Reshaping an antibody against a molybdopterin synthase subunit

The starting design is an antibody Fv that sits with both chains against the molybdopterin synthase sulfur carrier subunit from Pseudomonadota.

Target sequence: MITLLYFARLREALGTGQEQLAQPASVNTLGALRAHLAQRGGAWAKEMAEGRNLRAAVNQTVATADTPVSDGDEVAFFPPVTGG

Starting design: VH: EVQLVESGGGLVQPGGSLRLSCAASGFTLSDSLMNWVRQAPGKGLEWVGEISNEVTNYTTHYAESVKGRFTISRDDSKNSLYLQMNSLKTEDTAVYYCAREPTLSEDDDEEDYGMMPWGQGTTVTVSS VL: DIVMTQTPLSLSVTPGQPASISCKSSQSSNIYPGIATNNWVLQKPGQSPQRLIYENSNRVSGVPDRFSGSGSGTDFTLKISRVEAEDVGVYYCMQDLLGLTFGQGTKLEIK

Modelled complex:
Amino acid sequence: MITLLYFARLREALGTGQEQLAQPASVNTLGALRAHLAQRGGAWAKEMAEGRNLRAAVNQTVATADTPVSDGDEVAFFPPVTGG
Amino acid sequence: EVQLVESGGGLVQPGGSLRLSCAASGFTLSDSLMNWVRQAPGKGLEWVGEISNEVTNYTTHYAESVKGRFTISRDDSKNSLYLQMNSLKTEDTAVYYCAREPTLSEDDDEEDYGMMPWGQGTTVTVSS
Amino acid sequence: DIVMTQTPLSLSVTPGQPASISCKSSQSSNIYPGIATNNWVLQKPGQSPQRLIYENSNRVSGVPDRFSGSGSGTDFTLKISRVEAEDVGVYYCMQDLLGLTFGQGTKLEIK
């Protein structure tokens, strides 16, 4: 299982703050995971879209599309800070 | 207009059970992360728990103080949120609010940006 | 558990003067770089709570620009540049990181 966390306005837009995902066999990177989540449609397709300015971390370390994702990992998604 | 109306509060003895309802209008509940928050008399706000939407299978999370005793559920066809409270204790005495996490998207109505609608609350008193 | 500690717990302000409320969290949101999870909520007398500030510093639509939020990590501040009579109530900081965590509240009064 992968633990998925959604913070800030992303948590609000998606209607959830956390979930457990059984890792699909074809999903081995953050980029593939993000694309998989976008396939849910609706708000997920909008918020997870490739052009969306979205930050991610795998096991509390800044991640990019190429970052590996494995069973047991914690993956967080959140928008960048705007102001303050 | 967005409205949330809580109901089902009342007087109950310690160890008893009570079910609260939250009726939503003016928005579709089914997309929203929903919360229960309570306020004991003369005290601050305390989070009780949350329930996610259908896409994430209505996943729930609870404050440690209520875990195992309280259950959040929703019925999207009735646009309603519920809080089942079992094994009630005197420290559960409070006004209970339901609150919607606002939908924040670039494409959403600006009037909803950042707003977090709360109901008026329903009072639960747990006393011998 | 995250604990949010507000200072001061009570504040009496002459109309037209500034006010400042501090909130300190027991855990940093910097675990996730660039995350903003602090909110400010106002409960006016006899009313339900309402959110004023989200994502550390963003004003909710319709909130007067005399309200400003700032801070990051563990330290957050709400400022009111010129307090008005309608600003009375209890102010809570709130983190929406994993569930909602509220501070104890700061009661603002006019004097």

With each chain numbered sequentially, the heavy chain covers target R11, E12 and the L14 to E19 stretch, while the light chain meets a hydrophobic patch around target F7 and F78. All structures and binding effects here are predictions, not measurements, and may be mistaken. Each candidate is compared with the parent sequence, the best design so far.

What happens when heavy-chain N53D is paired with light-chain D96N? The original asparagine hydrogen-bonds to the backbone of target L14 and G15, while the aspartate lies near the like-charged target E12. Computed binding goes down. No reliable pose emerges, and neither substitution can be singled out.

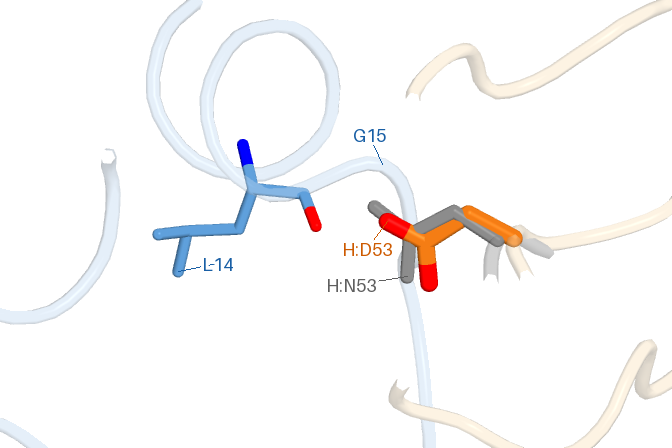
Heavy-chain N53D beside target L14 and G15, with the old side chain gray, the new one orange and target residues blue. In every panel, a dashed line is a polar contact in that particular model; some don't hold up in repeat predictions, and the text doesn't count them.

How does heavy-chain N53T fare alone against that same backbone? Predicted affinity is about unchanged, so the parent sequence stays. Threonine touches target G15 without the hydrogen bond to L14, suggesting that this bond is dispensable.

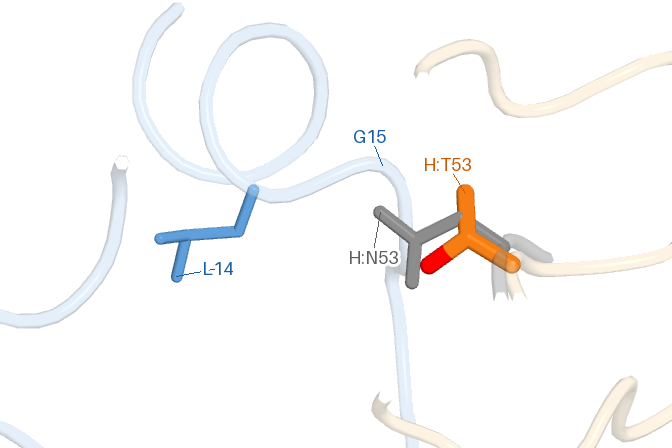
Heavy-chain N53T with target L14 and G15.

What about light-chain P33K, replacing a proline that only grazes target F78? This candidate is expected to be a stronger binder and becomes the parent sequence. The lysine finds no lasting partner, but light-chain S29 gains a hydrogen bond to target Q60 and light-chain L98 meets target L5, while heavy-chain E101 loses its salt bridge to target R11. Removing the rigid proline may let the loop settle differently.

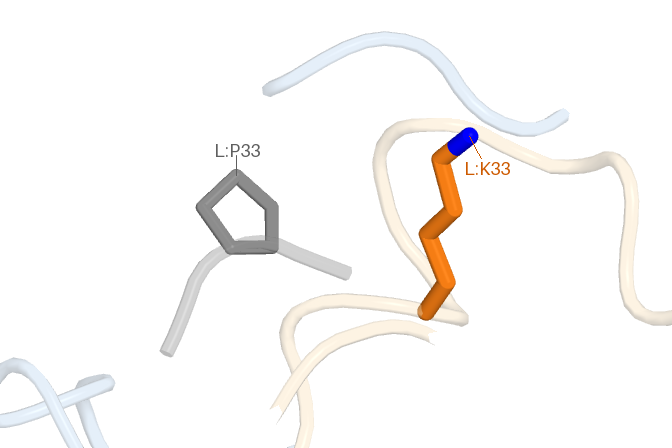
Light-chain P33K, with the old binder overlaid on the new pose and no target residue near enough to draw.

Does heavy-chain N53R suit the asparagine's place against target L14 and G15? Computed binding drops sharply, and no dependable pose is found. A long, charged side chain probably fits poorly so close to the target backbone.

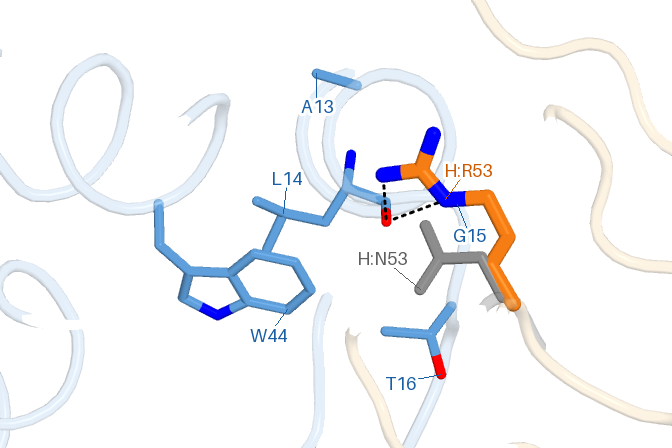
Heavy-chain N53R with target A13 through T16 and W44.

What does heavy-chain T59R do where threonine just brushes target Q18? Predicted affinity is lower. Arginine reaches target E19 and Q20 without forming a salt bridge, and light-chain I31 loses touch with target F78. The extra reach may disturb the fit elsewhere.

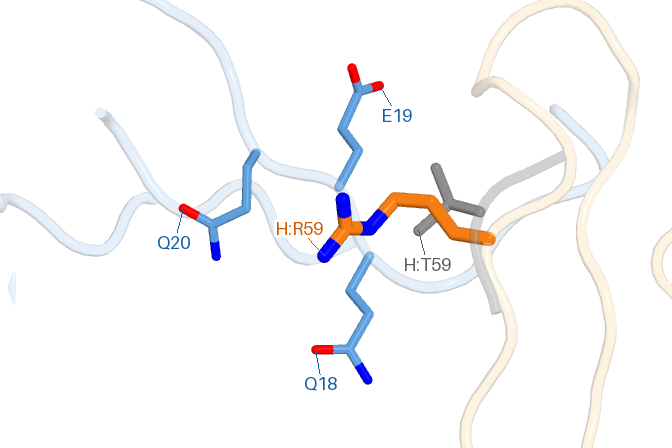
Heavy-chain T59R alongside target Q18, E19 and Q20.

How do heavy-chain N53L and light-chain S29Y work together? The asparagine hydrogen-bonds to target L14 and G15, and the serine to target Q60. The result is expected to be a weaker binder. Leucine rests against target G15 and tyrosine against target F7 and Q60, but those hydrogen bonds disappear. Trading polar contacts for bulk may be costly at either site.

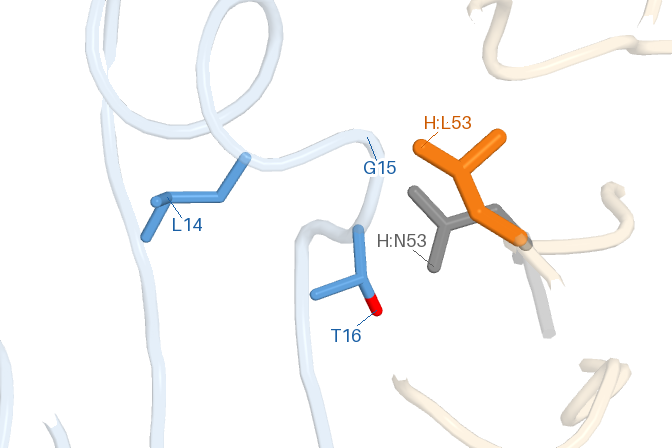
Heavy-chain N53L near target L14, G15 and T16.

What follows from heavy-chain L33H, where leucine lies against target R11 and G15? Predicted affinity is far lower, with no trustworthy pose to inspect. A polar ring is plausibly a poor replacement for leucine's nonpolar packing.

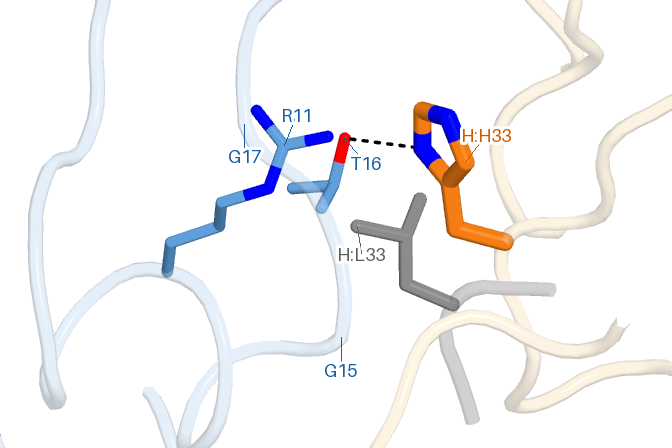
Heavy-chain L33H with target R11, G15, T16 and G17.

Does heavy-chain T56V matter, given that threonine already nestles among target T16, E19 and W44? Computed binding goes up, and the substitution is kept. Valine has the same neighbors, while hydrogen bonds appear between heavy-chain S52 and target T16, and between light-chain D96 and target R11. Swapping a hydroxyl for a methyl preserves the shape and probably suits the tryptophan's hydrophobic surface.

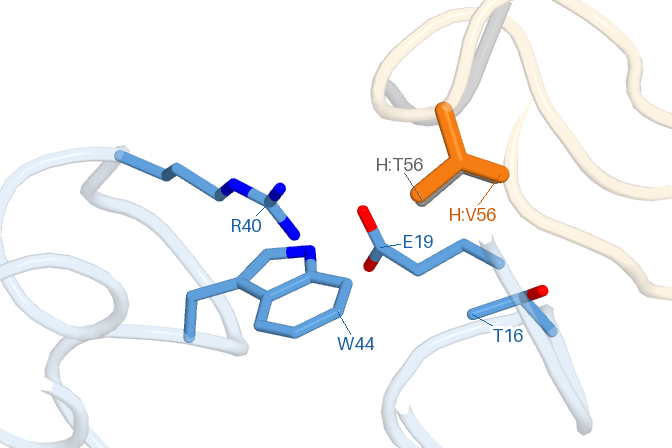
Heavy-chain T56V among target T16, E19, R40 and W44.

What if heavy-chain E106Y replaces a glutamate that now forms a salt bridge with target R9? A weaker binder is expected. Tyrosine touches target R9 and R52, but that contact apparently cannot make up for the missing charge pair.

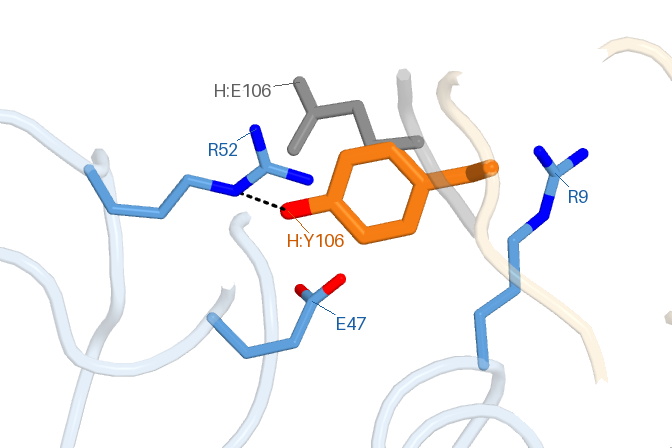
Heavy-chain E106Y with target R9, E47 and R52.

How does heavy-chain T59D play out, with threonine only skimming target T16 and Q18? Computed binding falls. Aspartate makes glancing contact with target Q18 and E19, and the latter may repel it. Since arginine also lowers predicted affinity, this position may prefer a small, neutral residue.

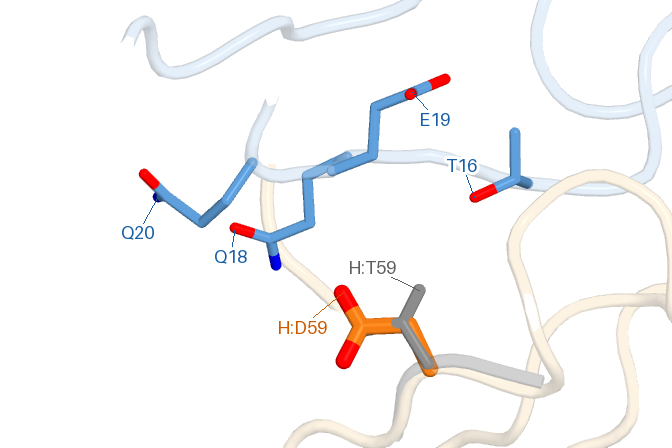
Heavy-chain T59D near target T16, Q18, E19 and Q20.

What is the effect of heavy-chain S52L, where serine touches and hydrogen-bonds to target T16? This candidate is expected to be a much weaker binder. Its pose is unresolved, but leucine lacks the hydroxyl and probably crowds the target loop.

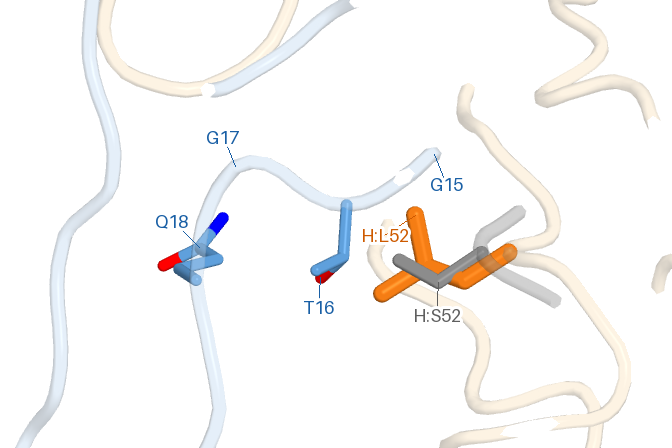
Heavy-chain S52L beside target G15 through Q18.

What comes of combining light-chain G34E and L98K? The glycine has no consistent target partner, and the leucine leans on target L5 and F7. Predicted affinity is higher, and both join the parent sequence. Lysine lies along target L5 and Q18 and forms a salt bridge with target E74, while glutamate merely brushes target V81. The bridge is a plausible cause, though neither substitution is tested alone.

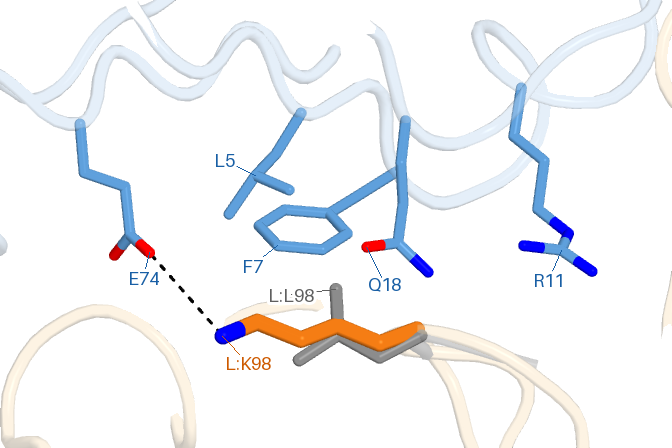
Light-chain L98K with target L5, F7, R11, Q18 and E74.

And light-chain Y32M together with L100Y? The original tyrosine contacts target L5, F7, Q60 and A76 and hydrogen-bonds to E74, while the leucine hardly reaches target R11. Computed binding goes down. Methionine retains only target F7, and the new tyrosine has no stable contact. Losing the broad aromatic fit may be responsible, but the paired change leaves that uncertain.

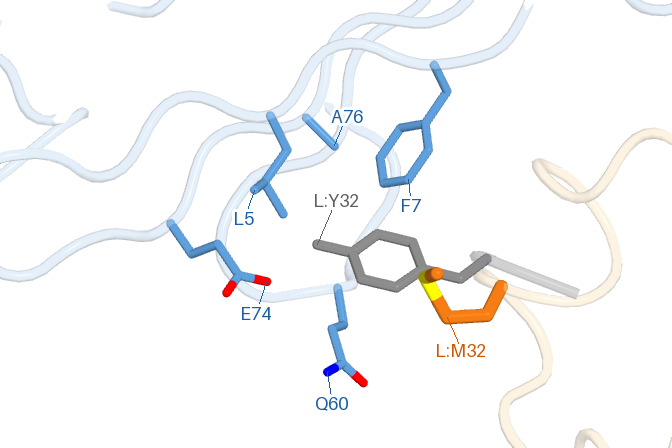
Light-chain Y32M with target L5, F7, Q60, E74 and A76.

What does heavy-chain G114R change, starting from a glycine with no regular target contact? Computed binding rises, and the substitution is carried forward. Arginine forms a salt bridge with target E12, although light-chain E55 loses its bridge to target R9. The added positive charge probably eases an acidic cluster, since heavy-chain E101 and light-chain D96 both sit near target E12.

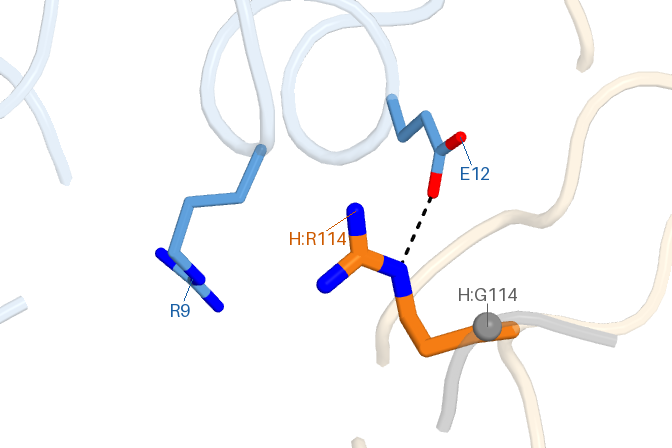
Heavy-chain G114R with target R9 and E12.

How do heavy-chain E101D and L104Y fare as a pair? The glutamate again bridges to target R11, close to E12, and the leucine rests on target R9 and A13. Predicted affinity is much lower. Aspartate keeps the bridge, but tyrosine gives up leucine's contacts and only grazes target E12, which loses its bridge to heavy-chain R114. These losses may explain the drop, though either substitution could be behind it.

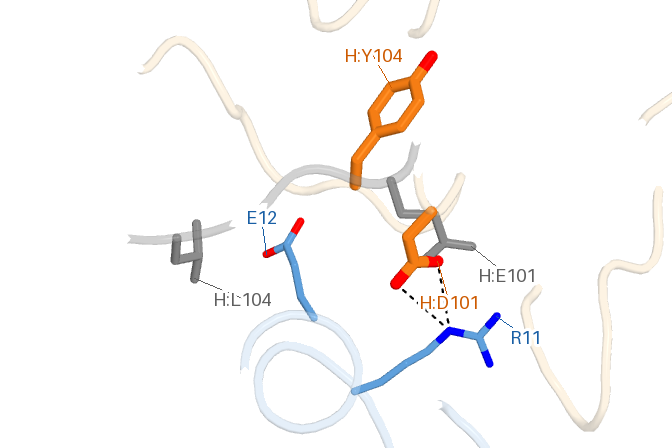
Heavy-chain L104Y and E101D near target R11 and E12, with the old binder overlaid on the new pose.

The best design overall carries heavy-chain T56V and G114R with light-chain P33K, G34E and L98K. It is expected to be a far stronger binder than the start, and its interface is modelled with confidence.

Final design: VH: EVQLVESGGGLVQPGGSLRLSCAASGFTLSDSLMNWVRQAPGKGLEWVGEISNEVVNYTTHYAESVKGRFTISRDDSKNSLYLQMNSLKTEDTAVYYCAREPTLSEDDDEEDYRMMPWGQGTTVTVSS VL: DIVMTQTPLSLSVTPGQPASISCKSSQSSNIYKEIATNNWVLQKPGQSPQRLIYENSNRVSGVPDRFSGSGSGTDFTLKISRVEAEDVGVYYCMQDLKGLTFGQGTKLEIK

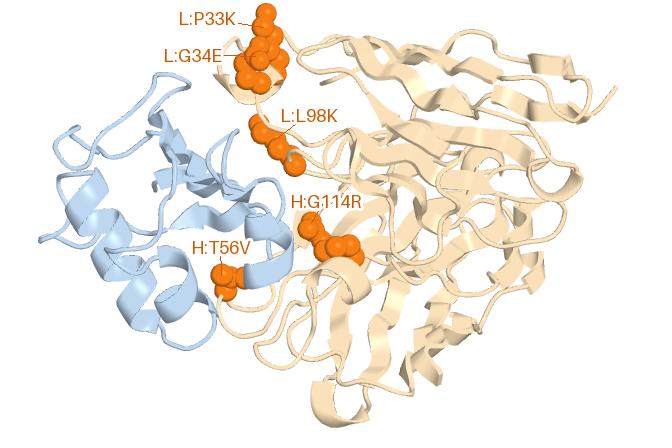
The final complex, with the target pale blue, the binder pale orange and side chains that differ from the start as orange spheres.

Against this target, the predictions favor matched charges: heavy-chain E50 and E101 at target R11, heavy-chain R114 and light-chain R51 at target E12, and probably light-chain K98 at target E74. They also favor nonpolar packing, with heavy-chain L33 against target R11 and G15, heavy-chain V56 against target W44, and light-chain Y32, I35 and L97 around target F7. At light-chain position 33, lysine is preferred to proline, apparently through an indirect effect.

Along target L14 to E19, the predictions favor small, neutral, polar side chains at heavy-chain positions 52, 53 and 59. They argue against bulk or charge there, against histidine at heavy-chain 33, and against trading heavy-chain E106 for tyrosine. Light-chain Y32 and heavy-chain L104 also look worth preserving, though that evidence comes only from paired substitutions.